# Side-chain swaps in a minibinder against FMN reductase

The target is FMN reductase from Streptosporangiales.

Target sequence: MNIVTVVGNPRTGSRTLAAAVAATEAVAARLGQDCQRDVVDLSALGPVLLDTRAHAGLEVALELVRGAHLAVIASPTYKATYTGLLKAFLDRLPPGALAGRTALPVLVMGDPRHALAVEVHFRPLLLELGASVPTPGLALLESDLPGGPALAAWADLVVPQIPLGEEALR

Starting binder sequence: MKEELEKLTKESLYAYLKVAVRQYGVEVDNPDDIDGIDIDENLALFYKAYQLVKDNSIIKVIR

Folding the sequences together gives this model.
């Protein structure tokens, strides 16, 4: 099984990256099988996503996301939702690109009033791309990073909902 | 060459080769089944693809 972690923070070395890696590790530890893991950090892609020219690194990142059994997709909360950077990346995927795949949304928030943003905004985006999206999504306060008990409890809830098998990749 | 490739996932290696074939004109015997190409028997091909694609990438794939 392979897991791709996508991090939609525009800043390098972000706490969102750390939270996304911790979320991936918590899920991988519970899957009961070997997991190969790749991380796609979108922080360097901003200028590339505005450019119409082909970019090999962007194409590799898109191939990894399309080929993954499981995608952990993480963003900080900007204007009550995921970042525009993440949306610009996901817009490059063809229609239904995540059909037959599982996606786990992770939102990191500075304010608990955004606790439902992962469900109201992030889930519909992933469903539009064709993914199965286990319930609940992960909403983490910055003050609780890199995750702690809330992350572990979330992983316990979502891992049983992840289909196991090889048919999803070929 | 082998040491560098062993640091990457199999999925990354196939992703690099697919991009190399589609966008850089790298030739393979069966372009419709790139996932079927044995990595250990084709190390030079995968290394060529990785070096070509890596040099143009600003995304670091971390394992």
């Amino acid at each position: 099984m392979n897991i791709v972690t996508v991090v939609g923070n525009p800043r390098t070395g972000s706490r969102t990256l750390a939270a996304a890696v911790a979320a991936t590790e918590a899920v991988a530890a519970r899957l009961g099988q070997d997991c190969q893991r790749d991380v796609v950090d979108l922080s360097a892609l901003g200028p590339v996503l505005l450019d119409t020219r082909a970019h090999a690194g962007l194409e590799v990142a898109l191939e990894l996301v399309r080929g993954a059994h499981l995608a952990v997709i993480a963003s900080p909360t900007y204007k009550a939702t995921y970042t525009g950077l993440l949306k610009a990346f996901l817009d490059r995927l063809p229609p239904g690109a995540l059909a037959g795949r599982t996606a786990l949304p992770v939102l990191v928030m500075g304010d608990p009033r955004h606790a439902l943003a992962v469900e109201v905004h992030f889930r519909p985006l992933l469903l539009e791309l064709g993914a199965s999206v286990p319930t609940p999504g992960l909403a983490l306060l910055e003050s609780d990073l890199p995750g702690g008990p809330a992350l572990a409890a979330w992983a316990d809830l979502v891992v049983p909902q992840i289909p196991l098998g090889e048919e999803a990749l070929r | 060459m082998k040491e560098e490739l062993e640091k990457l996932t199999k999925e990354s290696l196939y992703a690099y080769l697919k991009v190399a074939v589609r966008q850089y004109g790298v030739e393979v015997d069966n372009p419709d089944d790139i996932d079927g190409i044995d990595i250990d028997e084709n190390l030079a091909l995968f290394y060529k693809a990785y070096q070509l694609v890596k040099d143009n990438s600003i995304i670091k794939v971390i394992r």

All structures and binding effects described here are predicted by computation, not measured at the bench.

## 1. I58P

The swap I58P is predicted to boost binding over the starting design. In this binder loop, isoleucine touches only target L45, whereas proline nestles among target V40, L45 and G57 and forms a main-chain hydrogen bond with target D41. Its ring probably holds the loop in a shape that fits this surface.

Elsewhere, binder R22 gains a salt bridge to target E59, binder Q23 a hydrogen bond to the backbone of target A56, and binder K60 a contact with target V39. Binder K10 loses its backbone hydrogen bond to target Q36. This mutant becomes the template, the best design so far, on which further swaps are made.

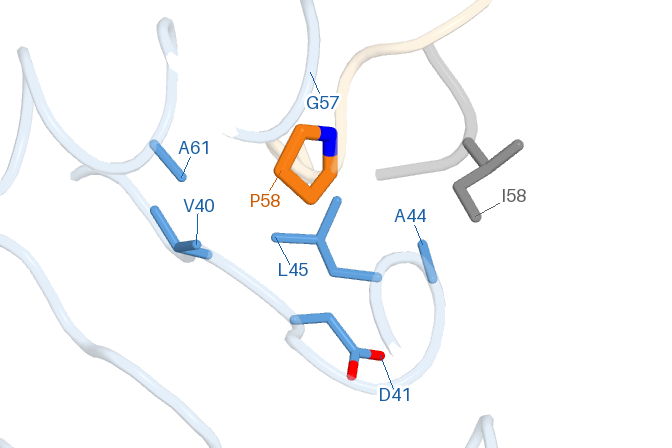
I58P, with the old binder laid onto the new pose, shows the old side chain in gray, the new one in orange and target residues, including V40, D41, L45 and G57, in blue. These views use one predicted model apiece and draw its polar contacts as dashes; the text follows the consensus of the predictions, so the two can differ.

## 2. R22Y

R22Y comes out behind the template in the prediction. From the binder's second helix, arginine forms salt bridges with target E59 and E63. Tyrosine finds no lasting partner, and the hydrogen bond from binder Q23 to target A56 also disappears. This acidic patch appears to favor a positive charge, and arginine stays.

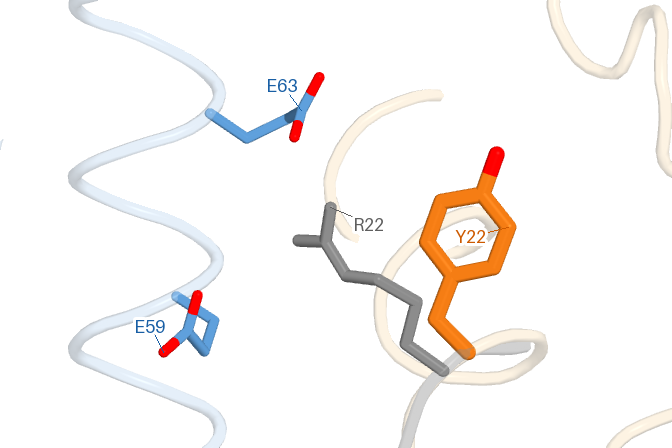
R22Y beside target E59 and E63.

## 3. S12I

The S12I mutant is predicted to bind far more weakly and is set aside. Serine, early in the binder's second helix, hydrogen-bonds to target D38. With isoleucine the binder cannot be placed reliably, so there are no new contacts to interpret. A plausible cause is that the branched side chain needs more room than the site offers.

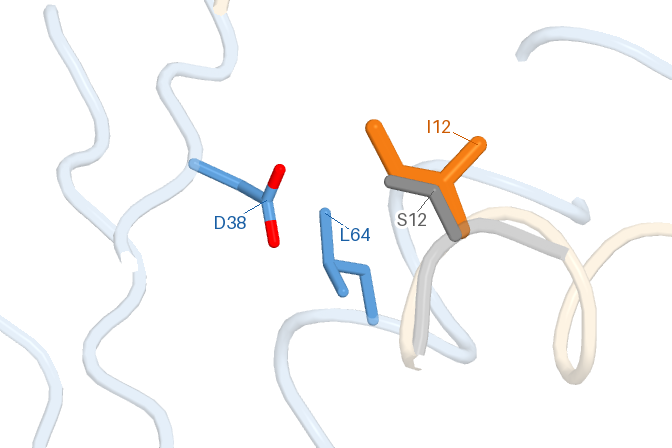
S12I with target D38 and L64.

## 4. S12A

At the same position, S12A is predicted to be neutral. Alanine gives up the hydrogen bond to target D38 and only grazes that residue and target L64. The bond therefore seems dispensable, which points to bulk as the problem with isoleucine. The template keeps serine.

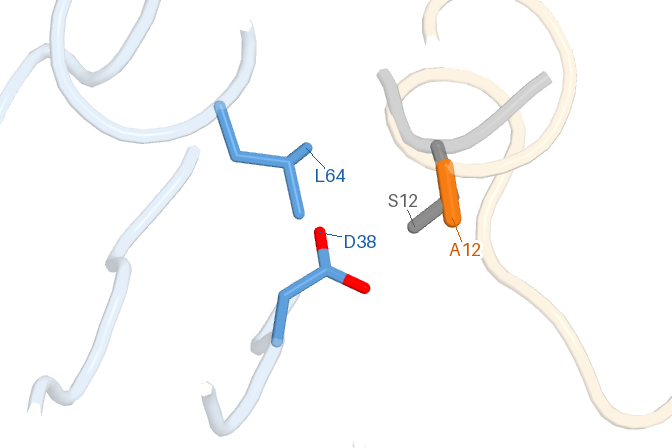
S12A with target D38 and L64.

## 5. I59K

I59K leaves predicted binding about where it was. In the template, this loop isoleucine lies against target V60 and L64; lysine meets target A44 instead, and the binder shifts. Binder V53 reaches target V60, while binder S57 and V61 hydrogen-bond to the backbone of target G57 and D41, respectively.

In exchange, binder R22, Q23 and P58 lose their respective links to target E59, A56 and V40. The gains and losses may cancel, and the swap is not kept.

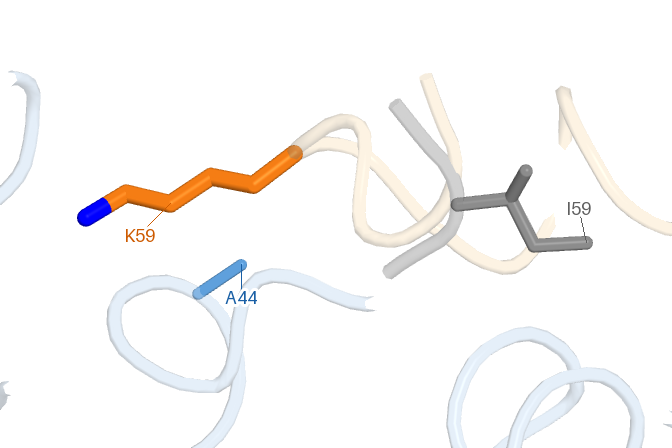
I59K near target A44, with the old binder laid onto the new pose.

## 6. Y16F

The predicted effect of Y16F is negative, so tyrosine remains. Both rings rest on target V60 from the binder's second helix. Since they differ only by a hydroxyl, that group seems to matter, but the contacts do not show why.

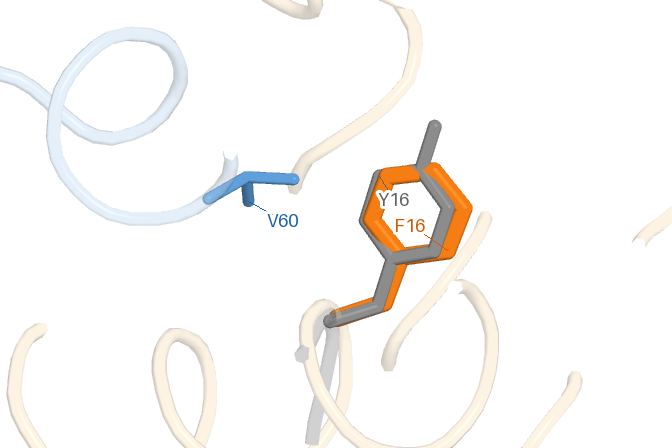
Y16F next to target V60.

## 7. A15G

A15G is predicted to diminish binding and is dropped. The alanine methyl group sits against target L64, while the glycine mutant has no dependable modelled placement. Glycine removes that small nonpolar surface and tends to loosen helices, and either effect could contribute here in the binder's second helix.

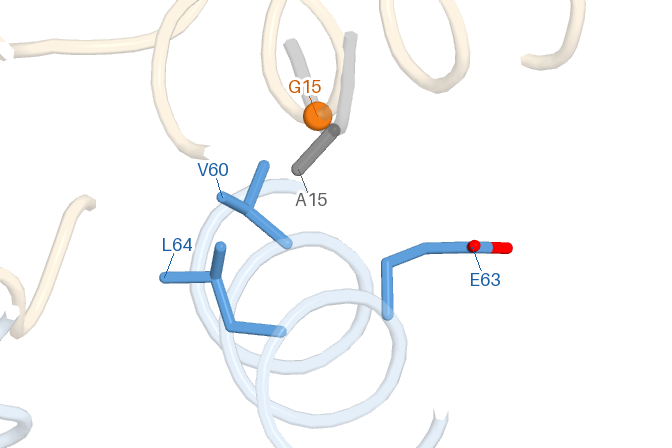
A15G with target V60, E63 and L64.

## 8. I59V

With I59V, the binder is predicted to bind more tightly. Isoleucine presses on target V60 and L64, whereas valine, one carbon smaller, only brushes these and target D38, V39 and V40. Such light contacts do not explain the gain, though a smaller side chain may let the binder loop settle more easily. The mutant becomes the template.

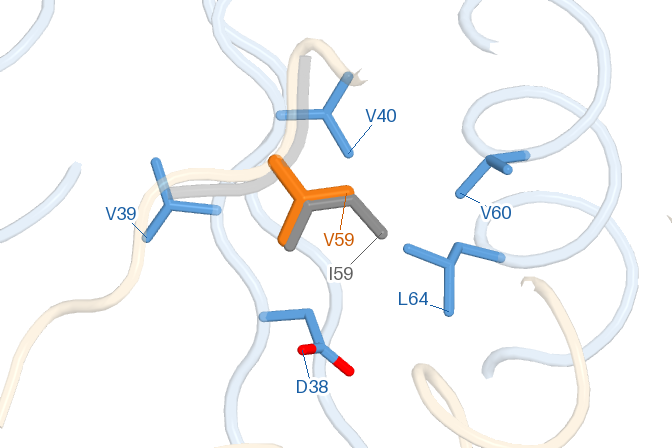
I59V among target D38, V39, V40, V60 and L64.

## 9. N56I

N56I comes out level with the template in the prediction. The binder's loop asparagine touches target H55, and isoleucine extends that contact to target A56. Extra nonpolar surface apparently adds little at this spot, and asparagine is retained.

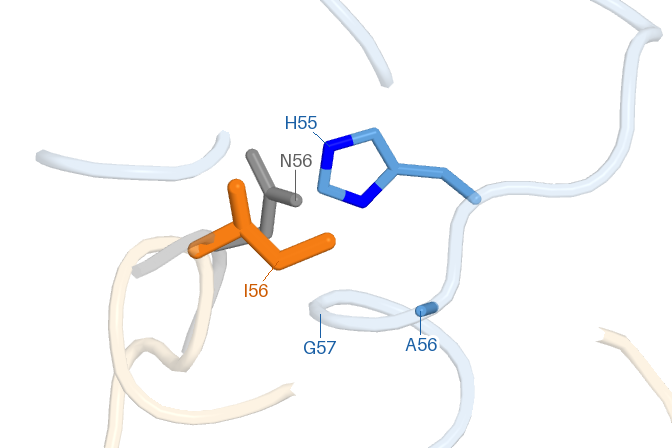
N56I beside target H55, A56 and G57.

## 10. K60M

K60M is predicted to be deleterious. Both residues pair the backbone of the binder loop with that of target V39, but only lysine forms a salt bridge with target D41. Methionine lies against target L17 and V39.

Binder V59 gains contact with target D38 and L64, and binder I62 with target V21, while binder P58 parts from target V40. The added packing seems not to repay the lost charge pair, so lysine stays.

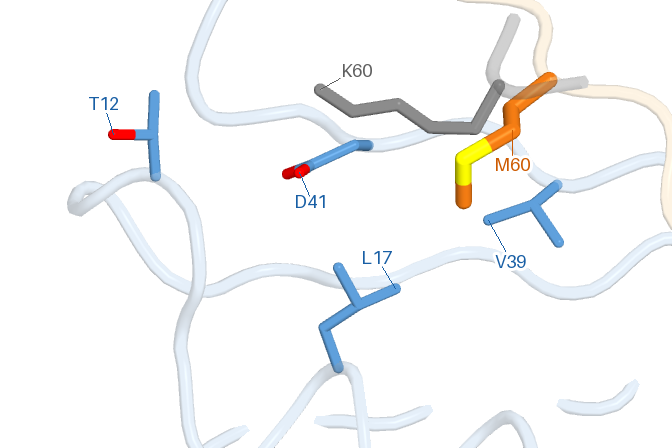
K60M with target T12, L17, V39 and D41.

## 11. I62L

The swap I62L makes little difference to predicted binding. Near the binder's C terminus, isoleucine contacts target V39, and leucine reaches target V21 as well. Either aliphatic shape seems adequate, and the template is unchanged.

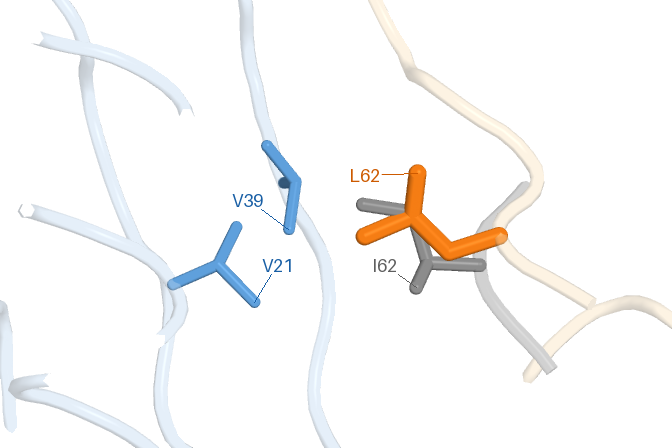
I62L next to target V21 and V39.

## 12. P58I

P58I, which restores the starting residue in a template that now carries V59, comes out far behind in the prediction. Proline fits against target V40, L45 and G57 and shares a main-chain hydrogen bond with target D41. With isoleucine, no trustworthy arrangement of the complex emerges. This supports the idea that proline organizes the binder loop, and it is kept.

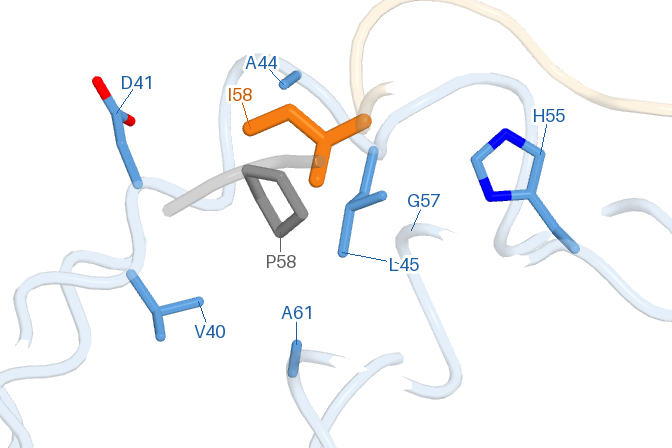
P58I near target V40, D41, L45 and G57, with the mutant laid onto the earlier design's pose.

## 13. V53I

V53I is predicted to boost binding greatly. From the binder's third helix, valine reaches only target A56, while isoleucine spans target A56 and V60. Binder V59 also firms up its contact with target L64, although binder N56 leaves target H55. The extra carbon probably fills a gap over the nonpolar face of the target helix. This mutant is the new template.

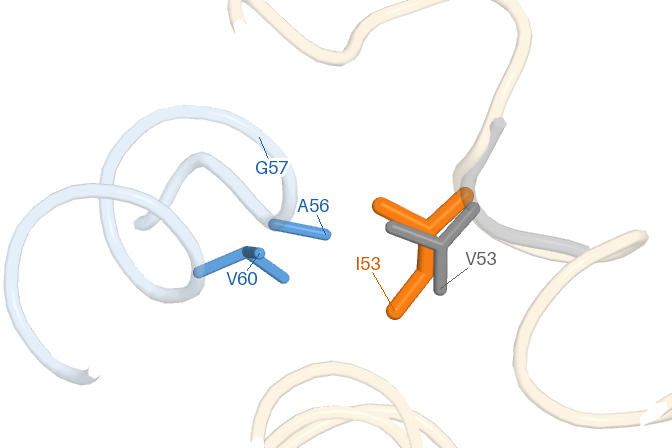
V53I with target A56, G57 and V60.

## 14. V19W

For V19W, the predicted effect is strongly negative. Valine, in the binder's second helix, sits among target A56, E59 and V60; tryptophan keeps only the latter two. Binder A15 loses target L64, and binder R22 loses its salt bridges to target E59 and E63.

A new salt bridge from binder K18 to target E63 and a contact between binder P58 and target A61 do not compensate. The large indole likely disturbs the fit between the helices, and valine remains.

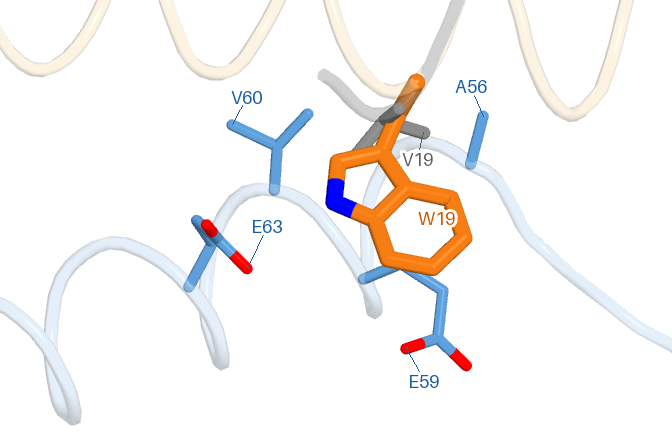
V19W among target A56, E59, V60 and E63.

## 15. E11Q+Q23L

The double swap E11Q+Q23L is predicted to be beneficial. Both positions lie in the binder's second helix. Glutamine at 11 keeps the contact with target N2, gives up the one with target Q36, and removes a negative charge close to target D38. Leucine at 23 trades a hydrogen bond to the backbone of target A56 for broader packing across target A54, A56 and E59. Binder K10 also regains its backbone hydrogen bond to target Q36.

Reduced repulsion, better packing or both may be responsible, since neither swap is tested alone. Both pass into the template.

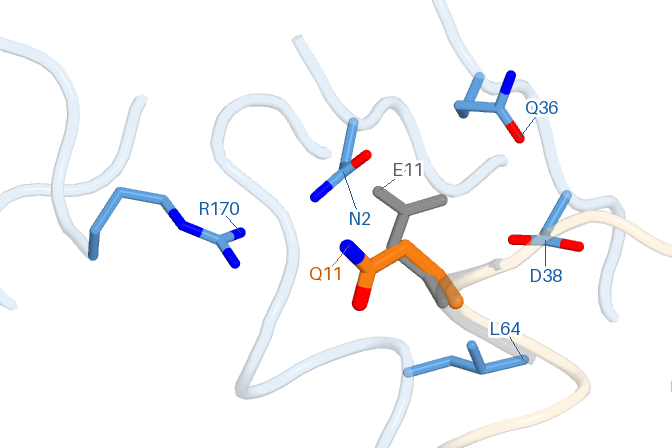
E11Q with nearby target residues, including N2, Q36 and D38.

## 16. Y16M

The Y16M mutant is predicted to bind more weakly. Methionine still touches target V60, but binder I53, P58 and K60 lose their packing against target A56, V40 and V39, respectively. Tyrosine may help position the rest of the interface in a way that neither methionine nor phenylalanine reproduces. It stays in the template.

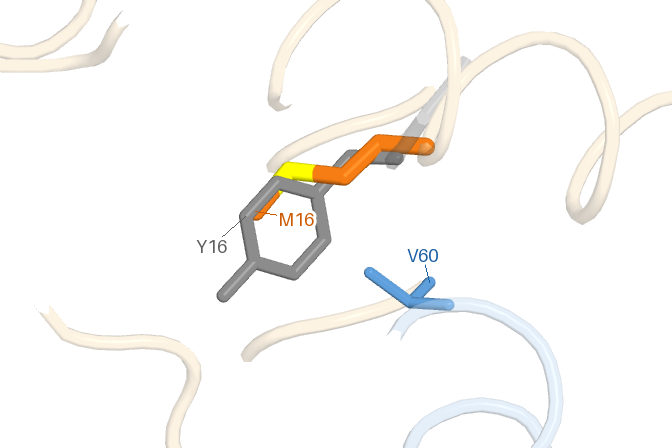
Y16M next to target V60.

## 17. A15L

A15L is predicted to diminish binding sharply and is not adopted. Leucine keeps alanine's contact with target L64 and adds target E63, but binder R22 loses its salt bridge to that glutamate. Together with the glycine result, this suggests a space suited to a methyl group, where a larger side chain intrudes on the neighboring charge pair.

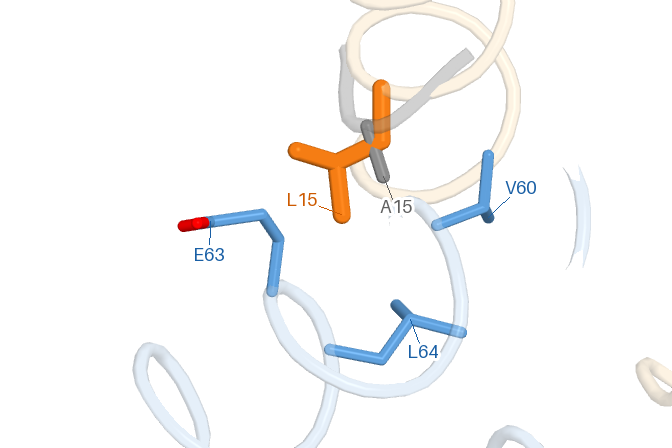
A15L with target V60, E63 and L64.

## 18. Q11H

Q11H is predicted to be neutral. Like glutamine, histidine touches target N2, and it also reaches target L64, while binder S12 loses its hydrogen bond to target D38. As with S12A, that bond seems to count for little. The template keeps glutamine.

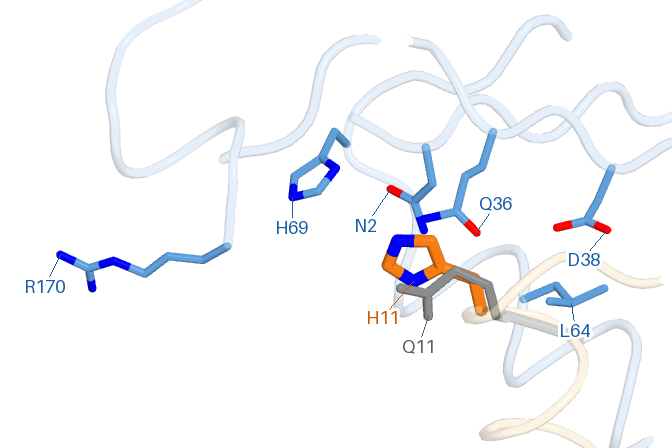
Q11H with surrounding target residues, including N2, D38 and L64.

## What the target favors

The best design carries E11Q+Q23L+V53I+I58P+I59V. It comes out far ahead of the starting binder in the prediction, and its interface is modelled with confidence.

Final binder sequence: MKEELEKLTKQSLYAYLKVAVRLYGVEVDNPDDIDGIDIDENLALFYKAYQLIKDNSPVKVIR

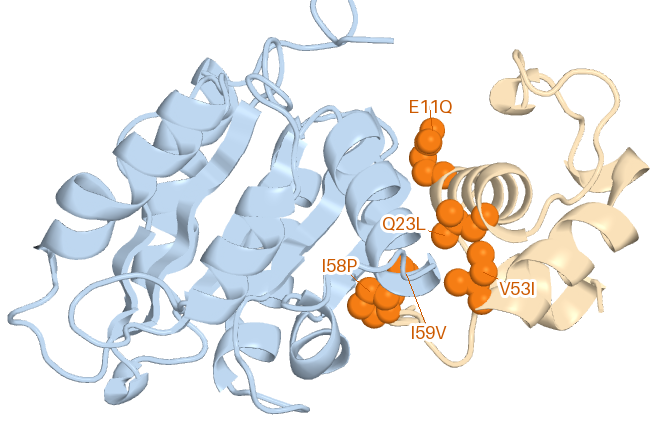
The whole final complex, with the target in pale blue, the binder in pale orange and side chains that differ from the start as orange spheres.

The predictions favor closely sized side chains over the target's helical face at A56, V60 and L64. On the binder, that means alanine at 15, tyrosine at 16, valine at 19 and isoleucine at 53. Along the target strand from V39 to D41, they favor a binder loop that makes main-chain hydrogen bonds, with proline at 58, valine at 59 and lysine at 60.

Near the target's acidic residues, the predictions prefer binder R22 facing target E59 and E63. They also favor an uncharged binder residue 11 near target D38 together with leucine at binder position 23, a benefit seen only as a pair. Binder positions 56 and 62 tolerate the swaps tried, and position 12 accepts serine or alanine.

The modelled results argue against bulk at binder positions 12, 15 and 19, glycine at 15, and replacing Y16 or P58. They likewise discourage trading the positive charge at binder 22 or 60 for a hydrophobic side chain. Added contacts alone are a poor guide to predicted binding, which appears to depend on each side chain fitting without disturbing its neighbors.